The binder covers a patch of bacterial 6,7-dimethyl-8-ribityllumazine synthase where several loops meet the neighbouring helices. This surface mixes aromatic and aliphatic side chains with glutamates and accessible backbone groups. The binder is a 123-residue nanobody (VHH), and both chains are numbered sequentially as shown, without an antibody numbering scheme. All structures and binding effects described here are computed, not measured.

Target sequence: MSKQTNKTFEGKRDGAGLTIAIAVSRFHSAITKKLLESAKSCLMRHDVTEEEIHVAWVSGAFELPQAVHALAQTGRYDGILPLGCVIRGETPHFDYICQAMTMGITKLSLESDIPIVFGVLTTDTLEQAWARAGLESDKGIEAAEALLDLIHVIRAIQSS

Starting binder: QVQLVESGGGLVQAGGSLRLSCAASGATIKFSDMTWFRQAPGKEREFVAAVNLKSGRTTYLPSVKGRFTISRDNAKNTVYLQMSSLKPEDTAVYYCGGYENKDSLYYDDDDYWGQGTQVTVSS

Here is the predicted structure of the unmutated complex.
């Protein structure tokens, strides 16, 4: 249809016909349950049917890359949303876990055919985590919307 | 063994005020944050407020912001929830929580909870 040589590829928040996997860590479960609720509600508001939202629980953020990898390997999903919460403790443990988890998810996002976004809270305090789990902002909503946008941007690029 | 004990609940008419207290007792433990949750009959437990005990930063459920104030008295190991302009929908059992910040990845932290105190707001 267009005869123009320059193109703009834009996403959209349209979940109709999509099947989405969510990998969620149990650590800080009150917070991660809230992130999950927010993400699911957001996806359904954008027309993903509830039956097409599949959830995998893992113990902690370090296991999220392995769960995402397994979900991607099934070939069933149009997008994968890792959710979790890591809060800084006394030692550098926090930094190593967050770095390993983030690098693992980043690697998978580049190597997989399936769009993957980042929905894990990494905060200095519990108060900061709750603020970002729906009280001042909602990482679950933000990540779900980002996933829908990314799915459609990639599809637009690939169909050109 | 750490115990959290809530007090200050009761029956109040709409528009009224209550001050809840949460005292920590037992073995020495350093909470990094303290929280209030509430649970109405037939509903899931809902976050109400949190305070970071080092910085004093607070966050609130949007529906209570401006009406409720969480505060602390570190010398008494006590956290308060000052509730004003109370509404019937604030009726719930209110629970105090304590969070100990640990370097753990695989287990839920030692979230400590009290027994709860009933707040009933009549219309």

At the start, the binder's CDR3 loop lies against target residues that include Phe27 to Ser29 and Ile87 to His93. CDR1 and CDR2 meet the target around Thr125 to Glu127, while framework residues cover its Trp130 and Leu135. Each variant is made from, and compared with, the current lead, initially the starting binder.

## Variant 1: D108W

Introducing D108W into the binder lowers its predicted affinity for the target. In the current lead, CDR3 residue Asp108 hydrogen-bonds to the backbone and side chain of target Ser29. Tryptophan is much larger and cannot accept those bonds, which may explain the loss, although the variant yields no reliable pose to inspect. Asp108 stays.

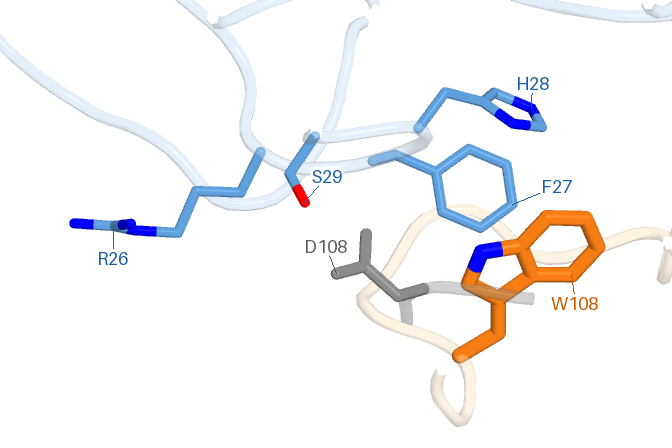
D108W is shown beside target Arg26, Phe27, His28 and Ser29, with the old side chain in gray, the new one in orange and target residues in blue. Throughout, dashed lines are the polar contacts of just the one model drawn; the text counts only contacts that most of the models share.

## Variant 2: T58A

Against the target, the T58A variant is predicted to perform better than the current lead. This CDR2 position only grazes target Glu127 and Glu136, whether it holds threonine or alanine. Binder Ala50, however, now rests against target Glu127, so the benefit may be indirect, through a small shift in how CDR2 sits. T58A is carried forward.

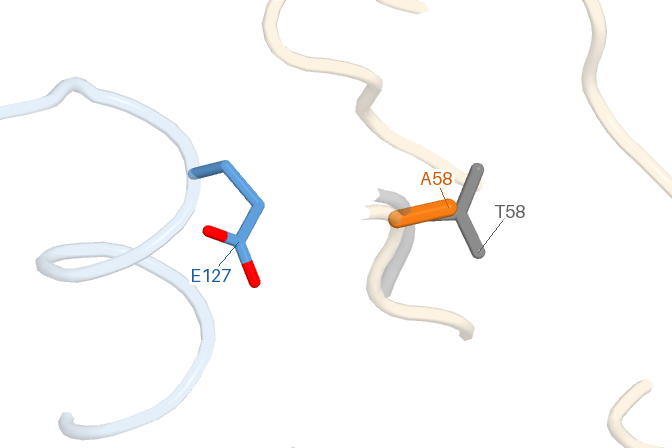
T58A is shown with target Glu127.

## Variant 3: S104G

The model indicates that S104G strengthens the interface with the target. In CDR3, Ser104 lies against target Phe27 and makes a backbone hydrogen bond to target His93. Glycine keeps the bond and gives up the Phe27 contact. Binder Tyr106 gains contact with target Gly60, while binder Leu105 leaves target His93. Glycine permits backbone angles that other residues disfavor, which may let the loop settle more comfortably. S104G joins T58A in the current lead.

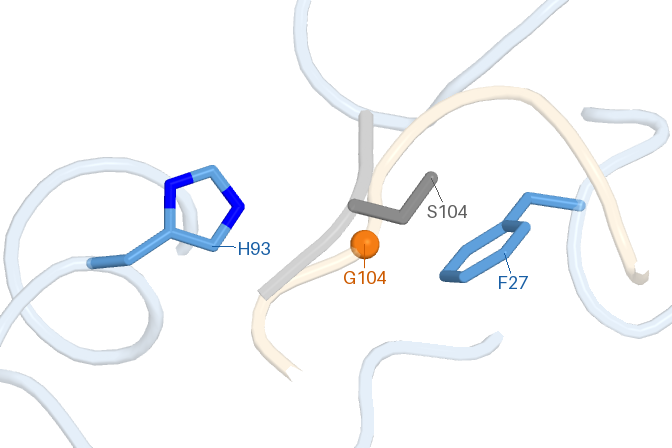
S104G is shown with target Phe27 and His93.

## Variant 4: D108I

D108I probably brings a large loss in affinity, according to the prediction. In this lead, binder Asp108 touches target His28 and hydrogen-bonds to the target's His28 and Ser29 backbone and Ser29 side chain. Isoleucine has no polar group to offer and merely brushes target Phe27. Binder Tyr106 also loses target Ser59 and Gly60, and binder Pro62 loses target Leu135, suggesting that the disturbance spreads. The swap is dropped.

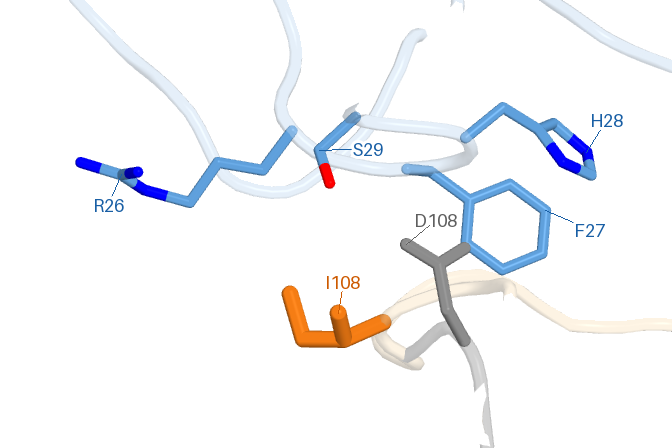
D108I is shown with target Arg26, Phe27, His28 and Ser29.

## Variant 5: D103Y

Introducing D103Y sharply lowers the binder's predicted affinity. CDR3 residue Asp103 fits against target Gly89, Thr91 and His93, hydrogen-bonding to the target's Glu90 and Thr91 backbone and Thr91 side chain. Tyrosine retains only the His93 contact. Binder Gly104 loses its bond to target His93, and binder Asp108 its bonds to the target backbone. A compact carboxylate appears to suit this target loop far better than a bulky ring, and Asp103 is kept.

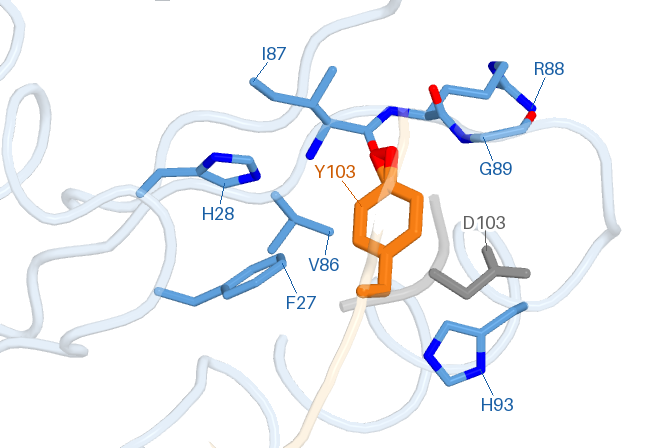
D103Y is shown with the old binder laid onto the new pose, among target residues including Phe27, His28, Ile87, Gly89 and His93.

## Variant 6: A58T

The A58T variant performs worse than the current lead in the prediction. Restoring the binder's original threonine leaves the same glancing approach to target Glu127 and Glu136, so the contacts do not explain the difference. The result does agree with variant 2, now with binder Gly104 present. Ala58 stays.

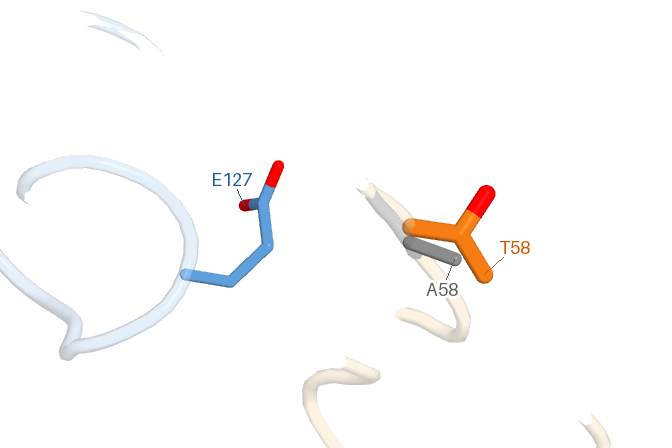
A58T is shown with target Glu127.

## Variant 7: Y99S

In the model, Y99S greatly weakens the interface. The ring of CDR3 residue Tyr99 lies against target His28 and Leu126, linking two separate segments of the target chain. Serine keeps a hydroxyl but probably lacks the reach and surface to fill that space. The variant cannot be placed on the target with confidence, and it is set aside.

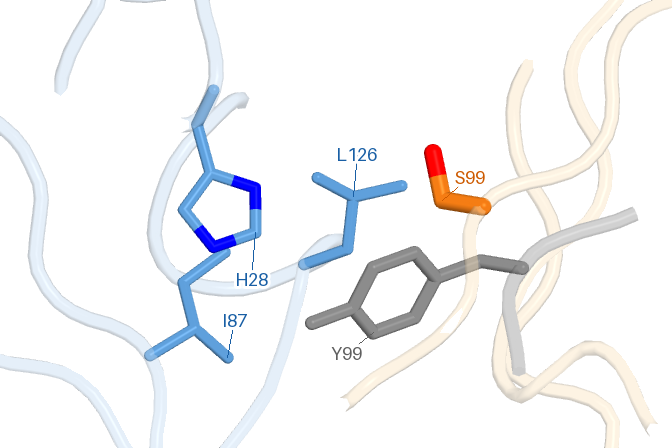
Y99S is shown with target His28, Ile87 and Leu126.

## Variant 8: D108K

The computed result for D108K points to a probable loss in affinity. Lysine gives up the hydrogen bonds of binder Asp108 to target His28 and Ser29, and only skims target Phe27. CDR3 contacts also rearrange: Tyr106 loses target Ser59, Gly60 and Glu63, while Leu105 regains target His93 and Tyr107 reaches target Arg26 and Ser59. These new contacts seem insufficient to make up for the old ones. The current lead is unchanged.

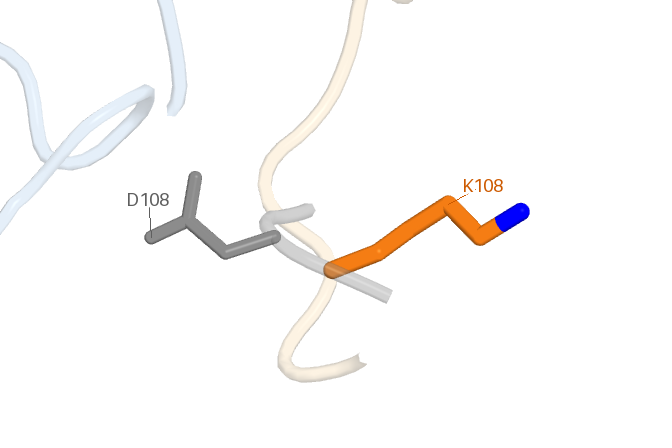
D108K is shown with the old binder laid onto the new pose and no target residue near enough to be drawn.

## Variant 9: N101T

Introducing N101T is predicted to lower affinity by a wide margin. CDR3 residue Asn101 hydrogen-bonds to the backbone of target Arg88, whereas threonine simply rests against target Gly89. Binder Tyr106 loses target Gly60, and binder Asp108 loses its bonds to the target's His28 backbone and Ser29 side chain. The shorter, branched threonine probably cannot reproduce an amide bond to the target that helps position the loop through hydrogen bonding. Asn101 is retained.

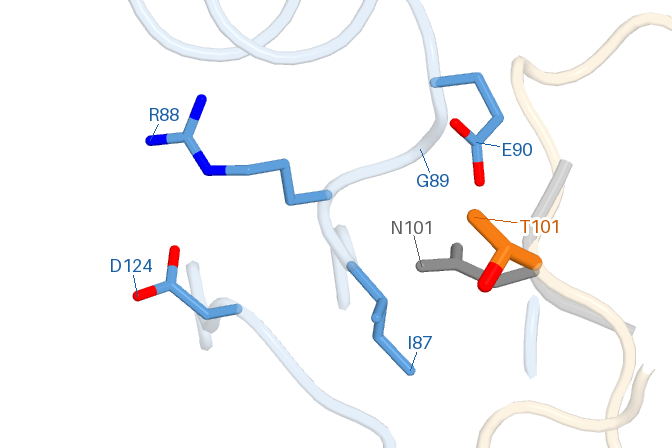
N101T is shown with target Ile87, Arg88, Gly89, Glu90 and Asp124.

## Variant 10: A58G

Against the target, the A58G variant is expected to perform on par with the current lead. Glycine, like alanine, makes only marginal contact with target Glu127 and Glu136. Taken with the threonine results, this suggests that a small residue is enough at binder position 58 and that the alanine methyl group adds little. The current lead keeps Ala58.

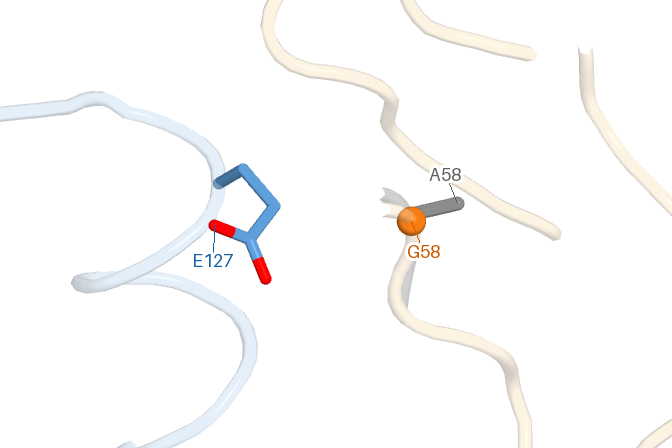
A58G is shown with target Glu127.

## Variant 11: D108R

The model finds that D108R severely weakens the interface. Arginine makes no lasting target contact in place of the bonds from binder Asp108 to target His28 and Ser29. Binder Tyr106 again loses target Ser59 and Gly60. Aromatic, aliphatic and basic replacements have all fared worse, consistent with a preference for a short hydrogen-bond acceptor here in this lead. The swap is not kept.

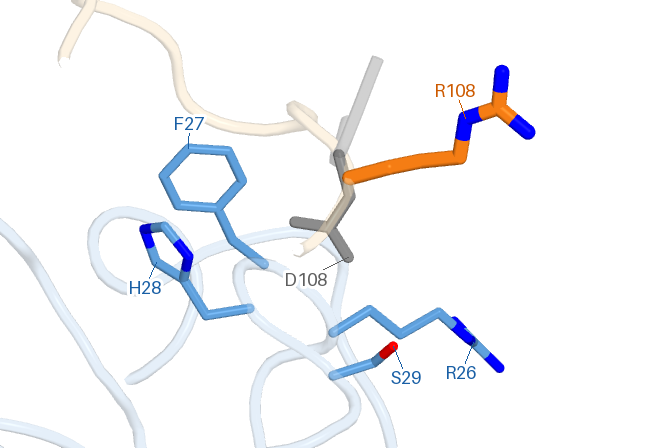
D108R is shown with target Arg26, Phe27, His28 and Ser29.

## Variant 12: D33Y

For D33Y, the likely reading of the prediction is a large loss in affinity. CDR1 residue Asp33 touches target Leu126 and hydrogen-bonds to the backbone of target Glu127. These residues begin a helix, where free backbone NH groups commonly welcome a carboxylate. Tyrosine probably cannot take that role, though no dependable pose is available to confirm it. Asp33 stays.

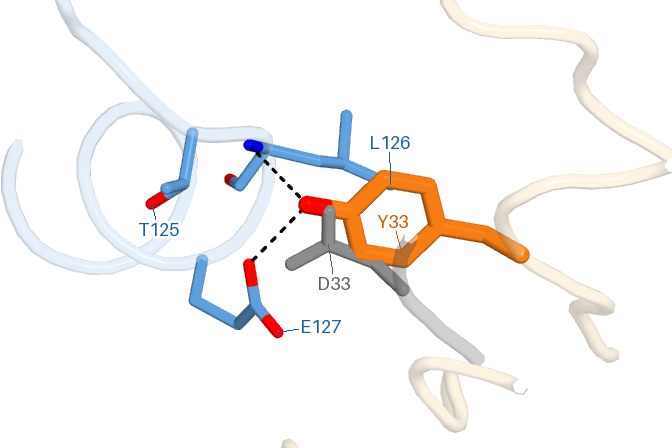
D33Y is shown with target Thr125, Leu126 and Glu127.

## Variant 13: D111Y

Introducing D111Y raises the binder's predicted affinity. CDR3 residue Asp111 has no persistent contact with the target, whereas tyrosine lies against target His28 and Leu126 and hydrogen-bonds to that histidine. Binder Tyr99 gains contact with target Ile87, and binder Asn101 adds a bond to the target's Ile87 backbone and a contact with its Gly89.

Binder Asp108, meanwhile, loses its hydrogen bonds to target His28 and Ser29. The new ring and accompanying contacts apparently outweigh that loss, so those bonds are not indispensable in every background. The current lead becomes T58A+S104G+D111Y.

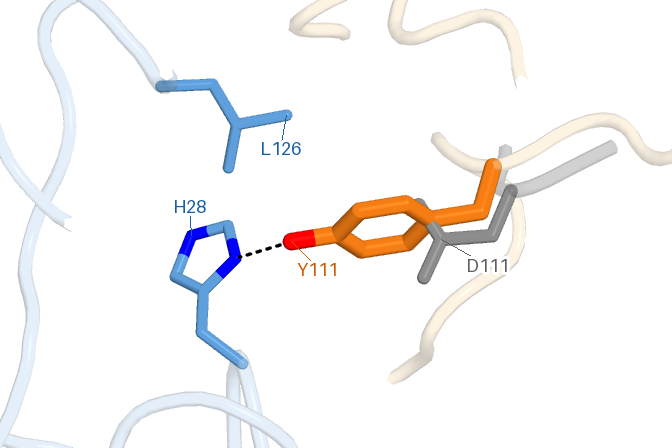
D111Y is shown with target His28 and Leu126.

## Variant 14: Y99K

The Y99K variant is predicted to perform worse than the current lead. Binder Tyr99 now touches target His28, Ile87 and Leu126. Lysine keeps the Ile87 and Leu126 contacts, plausibly through its long hydrocarbon stem, but loses the histidine. Binder Asn101 also loses its bonds to the target's Ile87 and Arg88 backbone, and binder Asp103 its contact with target Gly89. A flexible chain seems only a partial substitute for the ring, so Tyr99 remains.

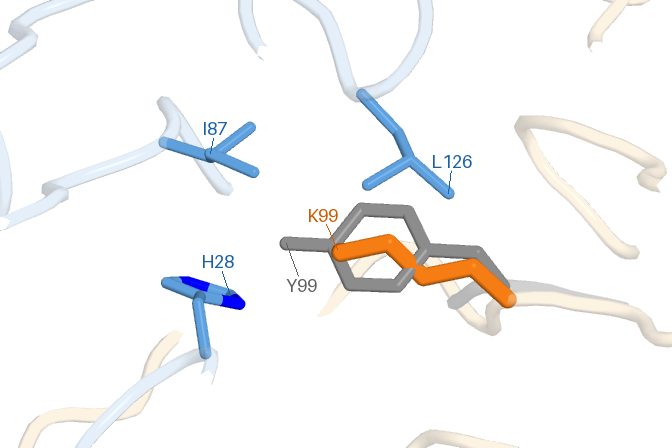
Y99K is shown with target His28, Ile87 and Leu126.

## Variant 15: Y99N

According to the model, Y99N leaves a much weaker interface. No trustworthy pose emerges to show what becomes of the contacts with target His28, Ile87 and Leu126. Asparagine, like serine, is short and polar, and their similar outcomes suggest that binder position 99 needs a substantial nonpolar surface. The swap is discarded.

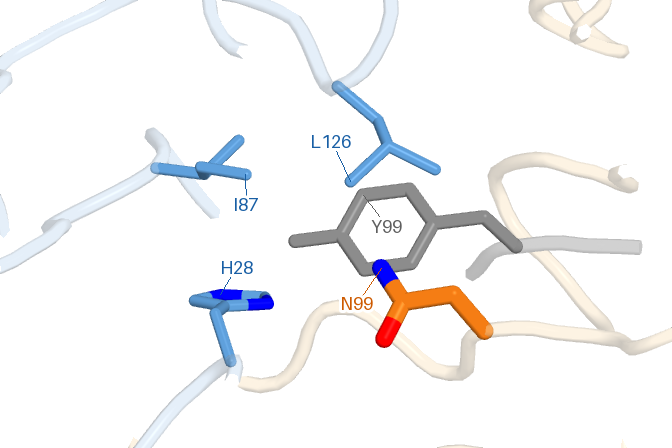
Y99N is shown with target His28, Ile87 and Leu126.

## Variant 16: T59N

T59N reads as a probable loss in computed affinity. CDR2 residue Thr59 sits against target Glu127, Ala131 and Leu135 and hydrogen-bonds to target Glu136. Asparagine keeps the packing but bonds to target Glu127 instead, while binder Arg57 gains a salt bridge to target Glu136. The contacts do not clearly explain the loss, although threonine's methyl group may better suit the partly nonpolar surroundings. Thr59 is kept.

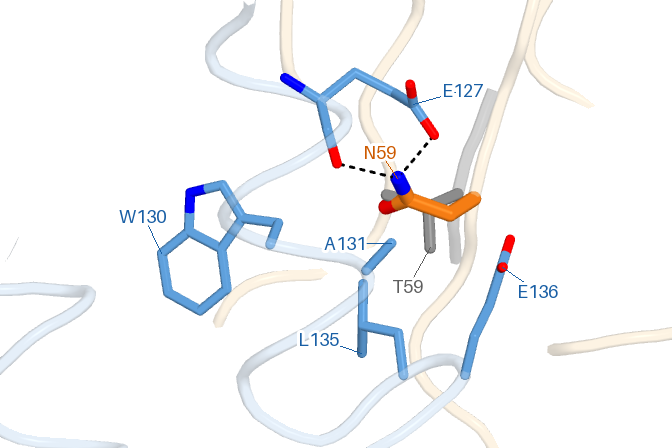
T59N is shown with target Glu127, Trp130, Ala131, Leu135 and Glu136.

## Variant 17: D33L

Introducing D33L greatly lowers predicted affinity. In the current lead, binder Asp33 touches target Leu126 and hydrogen-bonds to the backbone of target Leu126 and Glu127. Leucine branches like aspartate but cannot accept hydrogen bonds, and the variant's pose is uncertain. Together with D33Y, this points to polar recognition of the helix end as the likely requirement. The swap is not adopted.

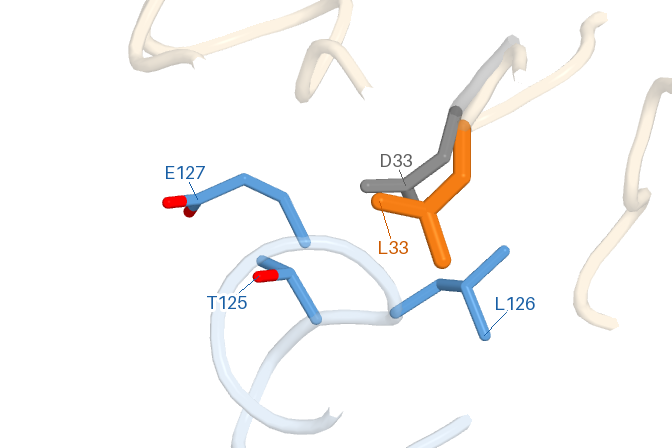
D33L is shown with the variant laid onto the earlier design's pose, beside target Thr125, Leu126 and Glu127.

## The final design

The best design is T58A+S104G+D111Y. It is predicted to bind far better than the starting binder, and its interface is modelled with confidence.

Final binder: QVQLVESGGGLVQAGGSLRLSCAASGATIKFSDMTWFRQAPGKEREFVAAVNLKSGRATYLPSVKGRFTISRDNAKNTVYLQMSSLKPEDTAVYYCGGYENKDGLYYDDDYYWGQGTQVTVSS

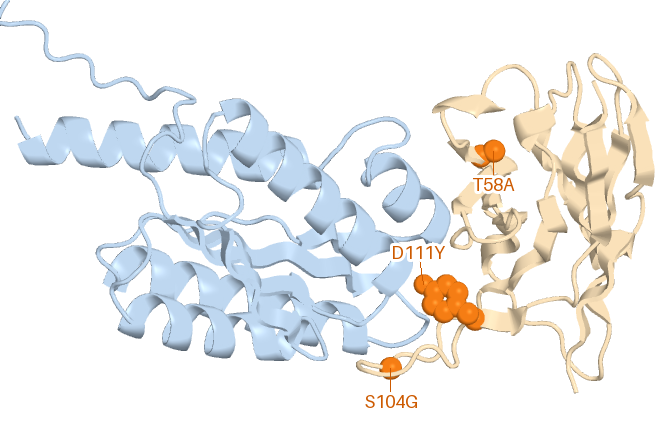
The whole final complex is shown with the target in pale blue, the binder in pale orange and the side chains that differ from the start as orange spheres.

## What the target favors in a binder

The predictions favor compact polar side chains where the target exposes its backbone. Binder Asp33 meets the target helix at Leu126 and Glu127, while binder Asn101 and Asp103 hold the target segment from Ile87 to His93. The nonpolar, bulky or shorter replacements tried at these positions all carry large predicted costs.

Around target His28 and Leu126, the predictions favor aromatic bulk, supplied by binder Tyr99 and Tyr111. Lysine is a poorer fit at position 99, and short polar residues are especially worth avoiding. Threonine is preferred to asparagine at binder position 59. Small residues are favored at binder positions 58 (alanine or glycine) and 104 (glycine), probably through indirect effects. At binder position 108, aspartate outperforms the hydrophobic and basic alternatives, although all those comparisons precede D111Y.

Other contacts in the final model are untested by swaps. Binder Phe37, Phe47 and Pro62 cover the target's Trp130 and Leu135 patch, and binder Arg57 pairs with target Glu127. Binder Leu105 meets target His93 and Ile97, and binder Tyr106 bonds to target Glu63. Overall, the predictions favor preserving the polar anchors at binder positions 33, 101 and 103, keeping positions 58 and 104 small, and placing tyrosine rings at 99 and 111.